Designing a minibinder against an M23B family peptidase

The target was an M23B family peptidase from Gammaproteobacteria.

Target sequence: MAPRGSRFHRGLDIACYAGSEVYSVSAGIVTKIGYPYDPRHPIKGKLRYVEVQDGDGMRSRYFYVSPLVEVGDVVRRRELIGVTQGLINIYPGITDHFHFEVKSERGQFLNPHDYLDKKGVGY

Starting binder: NLSEEEREENFNIAVLALALKARNTGDPKVLLKLIRFIIKLAPHFSKSVVIRAIAGAIRMLRRPRNASADDDDYYSISSDDDQ

Co-folded model of the target and the binder:
């Protein structure tokens, strides 16, 4: 559940200063380092996300994060995986944050609060 | 001092890592290494744990590159009007 604006279903925005350290919620493997937006966009195209797949097959994605890991890396719970990117220069008036989503292995969006609680993460 | 759950998780993650490598390289020697790894470690885990690890490996190996939006090169996040 994402209690932000009128949207509740995709993920969770976590307020933070740009350059904040982001740690993996779970042990897993880095399966993708992708783009939240069209990479051809001159500004938004610089934003990245990191995907970690845990041992149960759940895929977590950390958006607006410059990766410190590569696809194929095995990561432990609470391992540093990246640093947050600044959003203020892209969306004037927005508070800097990163965006967190969890999907099942088959691509169904899951409640990120339930996942964080299961993994013992207080946010 | 790893719990049973942690040992199972580590096994599954190791299997997934080998599966991802096999898929990304296309190297049959890596696929064979994955198979041997599962066979070697299977006696240390329950049948259900091993079956789940195998299913996960198969899904990783068959990852749908031509799949829908969940694997595309970019993912459009909701716009500023969600703020």
């Amino acid at each position: 559940m994402a209690p932000r604006g009128s949207r509740f279903h995709r993920g969770l925005d976590i307020a933070c200063y740009a350059g904040s350290e982001v740690y993996s919620v779970s042990a897993g493997i880095v399966t993708k380092i992708g783009y939240p937006y069209d990479p051809r966009h001159p500004i938004k195209g610089k934003l990245r996300y990191v995907e970690v797949q845990d041992g149960d097959g759940m895929r977590s994605r950390y958006f607006y994060v410059s990766p410190l890991v590569e696809v194929g890396d095995v990561v432990r719970r609470r391992e540093l995986i990246g640093v947050t990117q600044g959003l203020i220069n892209i969306y004037p008036g927005i508070t800097d944050h990163f965006h967190f989503e969890v999907k099942s292995e088959r691509g169904q969006f899951l409640n990120p609060h339930d996942y964080l609680d299961k993994k013992g993460v207080g946010y | 001092n790893l719990s049973e759950e942690e040992r199972e998780e580590n096994f599954n993650i190791a299997v997934l890592a080998l599966a991802l490598k096999a898929r990304n390289t296309g190297d049959p020697k890596v696929l064979l290494k994955l198979i041997r790894f599962i066979i070697k470690l299977a006696p240390h885990f329950s049948k259900s744990v091993v079956i789940r690890a195998i299913a996960g490996a198969i899904r990783m190996l068959r990852r749908p590159r031509n799949a829908s939006a969940d694997d595309d090169d970019y993912y459009s996040i909701s716009s500023d009007d969600d703020q």

All structures and outcomes here come from computational predictions, with no measured affinities behind them.

Trial 1, D71K with D80K, was predicted to be tolerated. Binder D71 had formed a salt bridge with target R59 and a backbone hydrogen bond to target K32. Neither lysine found a steady partner, but binder D70 picked up a salt bridge to K32, perhaps compensating. The starting design remained the template, the best design so far.

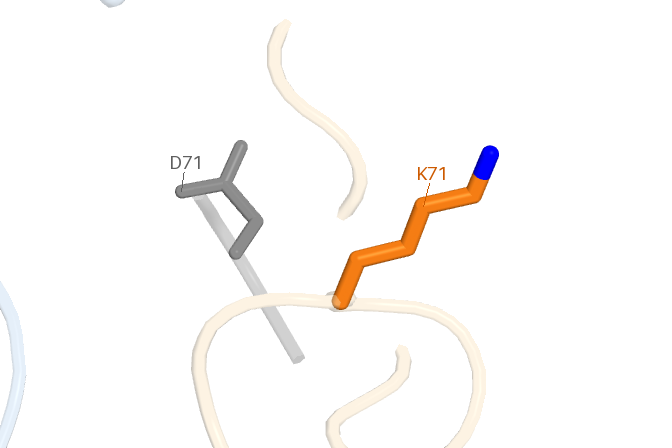
D71K, with no target residue close enough to draw; close-ups show old side chains in gray, new ones in orange and target residues in blue. Throughout, dashed lines are the polar contacts of just the one model drawn; the text follows the consensus of the predictions, so the two can differ.

In trial 2, E9F and L16A were predicted to destabilize the complex severely. These replacements in the binder's first helix removed the acid that paired with target K119 and shortened the leucine lying against target Q53. No reliable binding arrangement emerged, so new contacts could not be assessed.

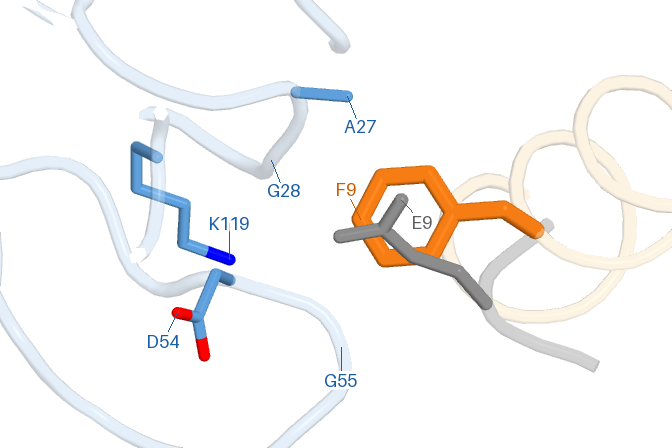
E9F with target A27, G28, D54, G55 and K119.

Trial 3 combined L20F with Y75L and was predicted to be advantageous. Where binder L20 had reached only target I29, phenylalanine also covered T31, V71 and G72, a largely nonpolar patch suited to a flat ring. In the binder's loop, L75 gave up tyrosine's hydrogen bond to target R10 but nestled among target P36, Y37, F63, Y64 and H99, with a backbone hydrogen bond to P36. The binder resettled, and either replacement could have supplied the gain. This became the template.

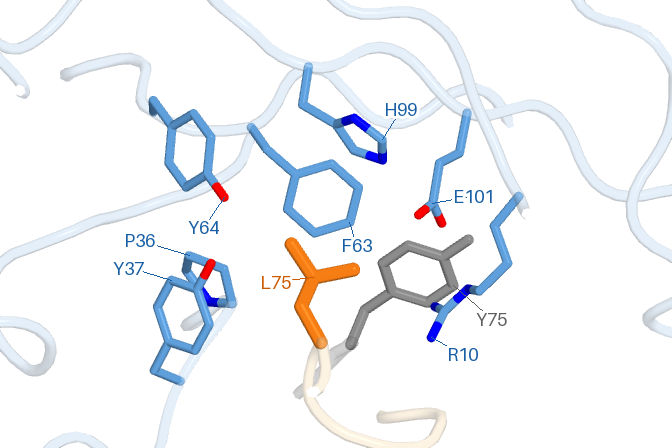
Y75L with target R10, P36, Y37, F63, Y64, H99 and E101.

E9Q and R63N, in trial 4, were predicted to be damaging. Binder R63 had formed a salt bridge with target E51 and a hydrogen bond to Q53, and the shorter, neutral asparagine kept neither. Binder Q9 also left target A27 and only grazed K119.

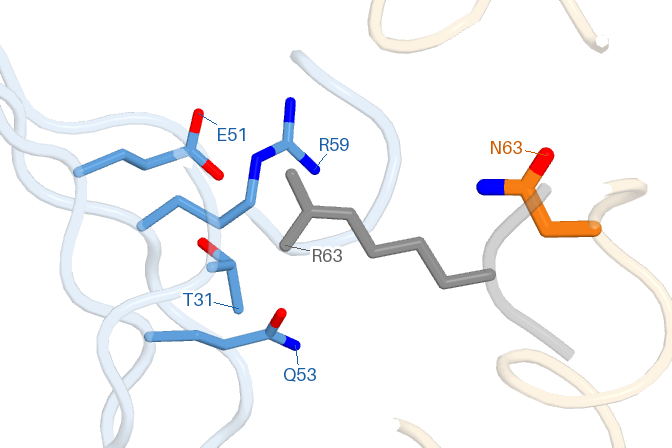
R63N with target T31, E51, Q53 and R59.

For trial 5, A17L with D82H, the prediction was essentially unchanged. Binder L17 added target V74 to alanine's contact with I29, while H82 in the tail lost a faint contact with target R7. The extra packing brought no net benefit, and the template stayed.

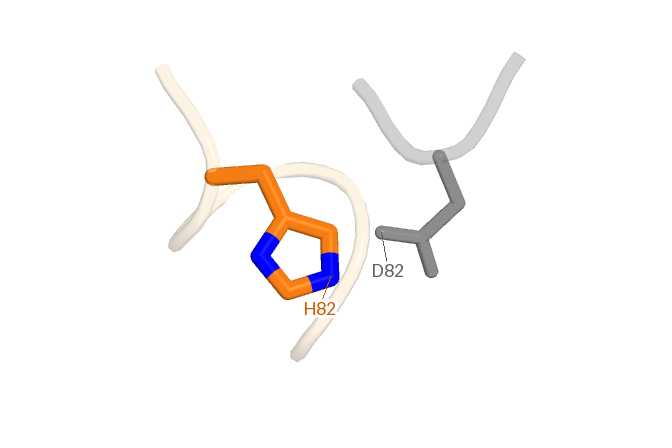
D82H, with no target residue near enough to show.

Trial 6, R63I with Y74N, was predicted to destabilize the complex. Isoleucine could not reproduce binder R63's polar bonds to target E51 and Q53, and binder N74 only skimmed target P36, Y37 and D38, where tyrosine had rested. A second setback without R63 suggested that its charge and reach mattered.

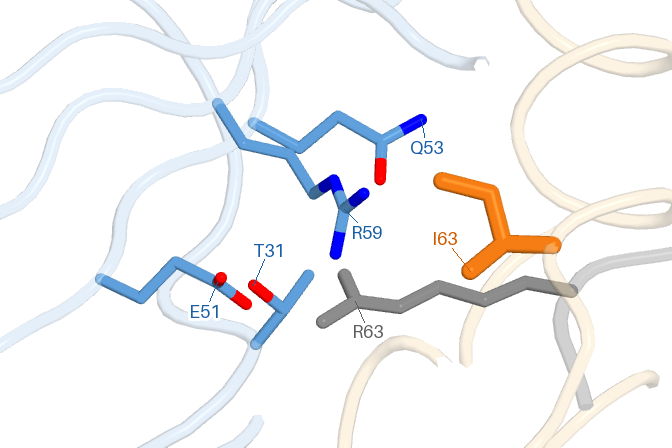
R63I with target T31, E51, Q53 and R59.

Trial 7 introduced N12S, I13S and A17D, which were predicted to be highly damaging. Binder N12 had only brushed target G55, but I13 had covered target A27, G28 and V74, and A17 had faced I29. No dependable complex was modelled, plausibly because a hydroxyl and a charge suited this nonpolar surface poorly.

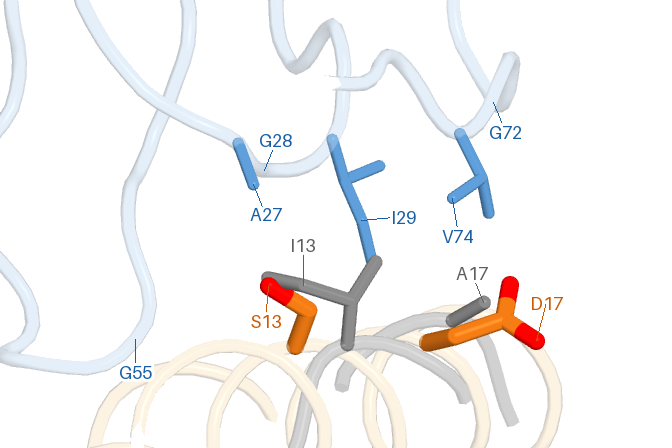
I13S and A17D with target A27, G28, I29, G55, G72 and V74.

In trial 8, M60N with Y74N was predicted to destabilize the complex. Asparagine largely lost the contact between M60, in the binder's third helix, and target Q53, while binder N74 retained only target Y37. The binder moved and its R63 lost the hydrogen bond to Q53, so some of the cost may have been indirect.

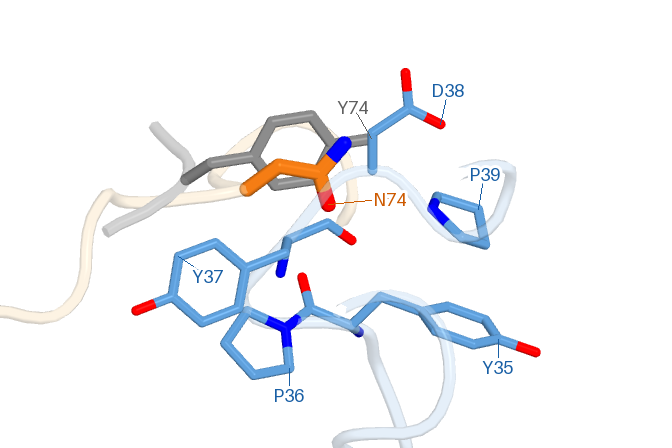
Y74N with target Y35, P36, Y37, D38 and P39.

Y74E and L75Y were predicted to be tolerated in trial 9. Binder E74 made only glancing contacts, but Y75 moved onto target Y37, D38 and P39, roughly where the previous tyrosine had been, and binder I77 took over contact with target F63. The loop seemed able to compensate by rearranging. The template was retained.

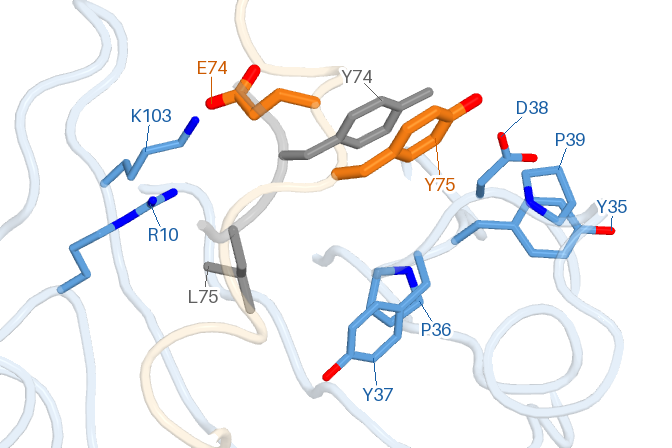
Y74E and L75Y with target R10, Y35, P36, Y37, D38, P39 and K103.

Trial 10, with R52H, Y74V and Q83D, was predicted to be neutral and was not carried forward. Binder H52 replaced a salt bridge to target D56 with hydrogen bonds to that residue and the G55 backbone. Neither V74 nor D83 of the binder held a steady contact. Binder Y74 thus looked dispensable, pointing toward the accompanying replacements in trials 6 and 8.

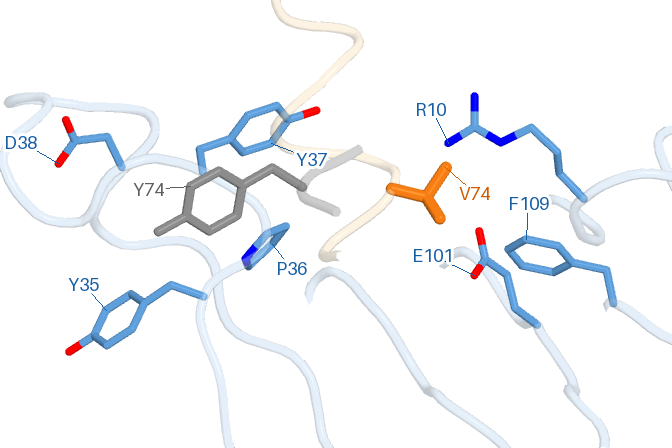
Y74V with target R10, Y35, P36, Y37, D38, E101 and F109.

Trial 11 paired E9K with F20Y and was predicted to be damaging. Binder K9 gained a salt bridge to target D56 but sat near the like-charged K119. Binder Y20 kept target I29, V71 and G72 while losing T31, and L16 slid off I29. Either charge repulsion or the added hydroxyl could have been responsible.

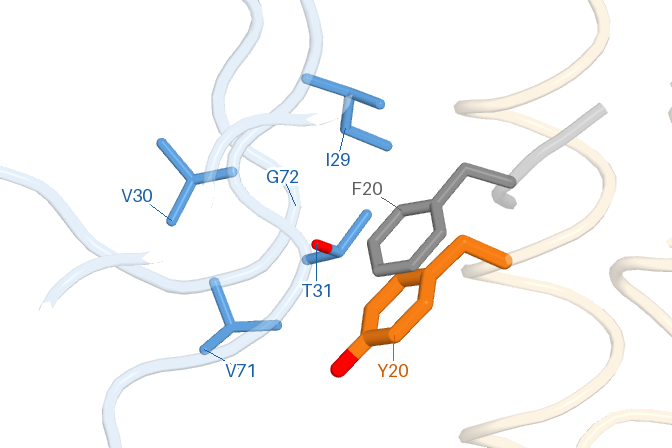
F20Y with target I29, V30, T31, V71 and G72.

In trial 12, E9A and M60W were predicted to destabilize the complex. Binder A9 lost target A27, while W60 reached target T31 and hydrogen-bonded to Q53. However, binder R63 lost its own bond to Q53, and I13 and L16 left target V74 and I29, respectively. The bulky ring may have displaced more useful contacts than it made.

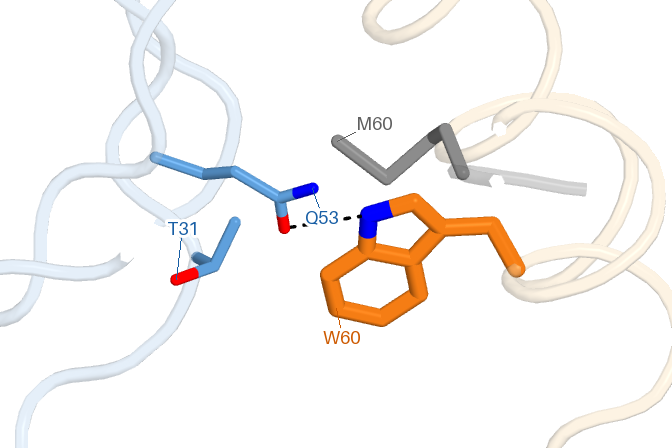
M60W with target T31 and Q53.

F20L, R59A and L75Y, in trial 13, were predicted to be damaging. This undid trial 3 and removed binder R59's salt bridge to target E105. Binder L20 again reached only target I29, and Y75 made just light contact with target R10 and P36. With all these losses together, no single cause stood out.

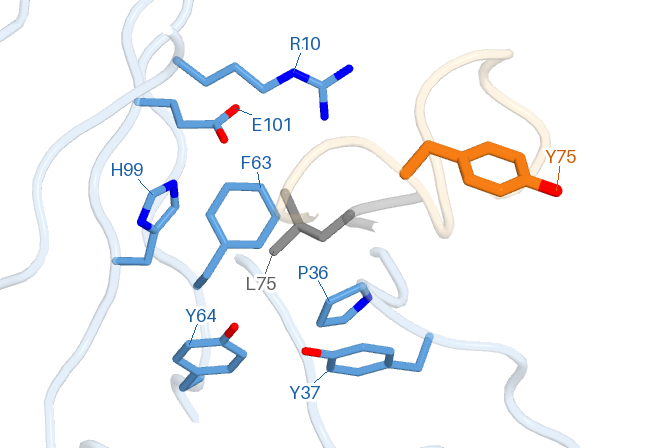
L75Y with target R10, P36, Y37, F63, Y64, H99 and E101.

Trial 14, D71K with D80F, was predicted to stabilize the complex. Binder K71 lost aspartate's contact with target K32. In the tail, D80 had touched only target Y91, whereas F80 lay among Y37, K44, L47, I90, Y91 and I94. Burying a ring in this mostly hydrophobic pocket was the likely benefit, although it was never tested alone. Both replacements entered the template.

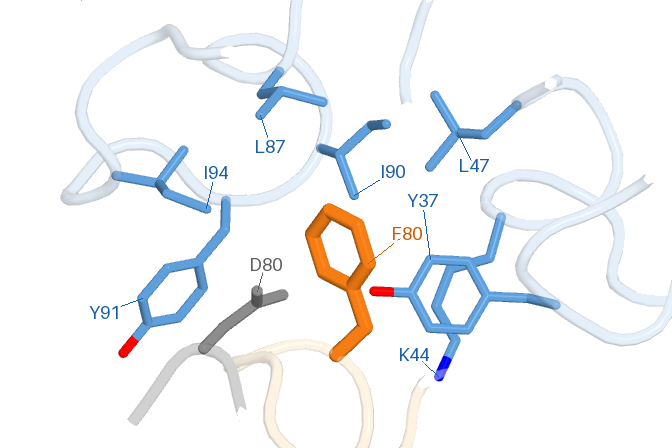
D80F with target Y37, K44, L47, L87, I90, Y91 and I94.

For trial 15, L16I with F20Y, the prediction was strong destabilization. Binder I16 scarcely reached target I29, Y20 lost target V71, and binder I13 left target V74. Isoleucine's branching near the backbone and tyrosine's hydroxyl may each have upset the seating of the first helix.

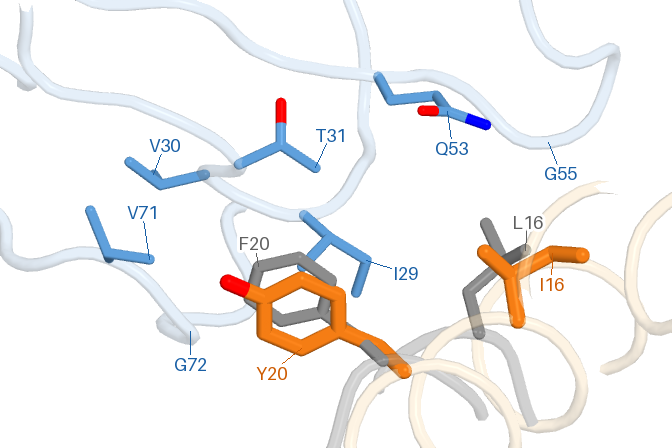
L16I and F20Y with target I29, V30, T31, Q53, G55, V71 and G72.

Trial 16 brought D73Q, L75V and S78Y, predicted to be severely damaging. Neutral Q73, in the binder's fourth helix, lost aspartate's salt bridges to target R61 and K103. Binder V75 kept the backbone bond to target P36 but none of leucine's packing, perhaps being too short. Binder Y78 added only faint contacts where serine had no steady ones.

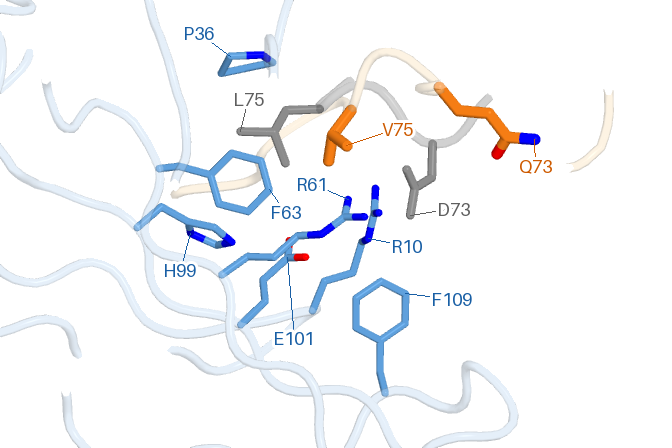
D73Q and L75V with target R10, P36, R61, F63, H99, E101 and F109.

In trial 17, N12S and D73T were predicted to destabilize the complex. Binder S12 lost only a marginal contact with target G55, whereas T73 forfeited the salt bridges to target R61 and K103. The missing negative charge was the likelier cause.

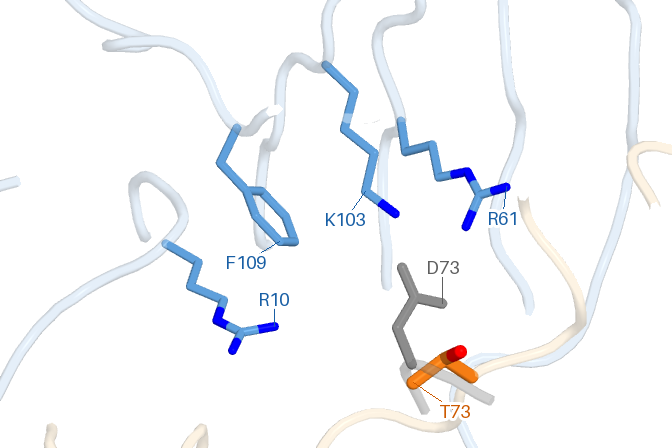
D73T with target R10, R61, K103 and F109.

Trial 18 combined N12S, G56H and I77S and was predicted to be advantageous. Binder G56 had merely grazed target G55, but H56 lay against target D56 and E105, hydrogen-bonding to the backbone of the former and to the latter. Binder S12 settled against G55, while S77 gave up target R7. Histidine's fit to this acidic patch probably helped, though its effect was not isolated. All three replacements were kept.

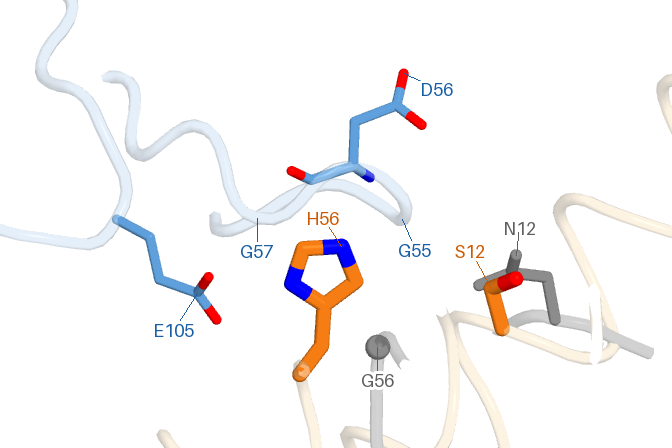
N12S and G56H with target G55, D56, G57 and E105.

That design was the best overall, carrying N12S, L20F, G56H, D71K, Y75L, I77S and D80F. Its complex was confidently modelled and predicted to be far more favorable than the starting one.

Final binder: NLSEEEREENFSIAVLALAFKARNTGDPKVLLKLIRFIIKLAPHFSKSVVIRAIAHAIRMLRRPRNASADKDDYLSSSSFDDQ

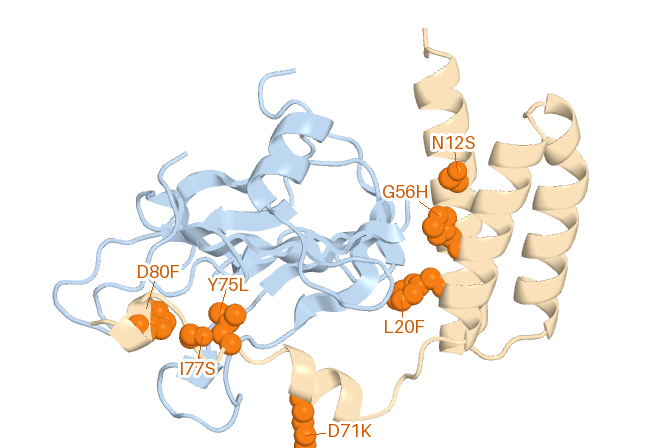
The final complex, with the target pale blue, the binder pale orange and side chains differing from the start as orange spheres.

The predictions favored a nonpolar first helix face, with binder I13, L16, A17 and F20 covering the target surface around I29. They also favored binder L75 beside target P36 and F63, and an aromatic ring at 80 among target Y37, Y91 and I94. The preferred polar contacts were binder R63 with target E51 and Q53, binder H56 and R59 with target E105, and binder D73 with the target's basic residues around R61. Binder position 74 was more forgiving.

Because replacements always came in groups, the cautions are inferences. The predictions argued against polar residues at binder 13 and 17, alanine or isoleucine at 16, tyrosine at 20, asparagine or tryptophan at 60, valine at 75, and removing the charge at 63 or 73.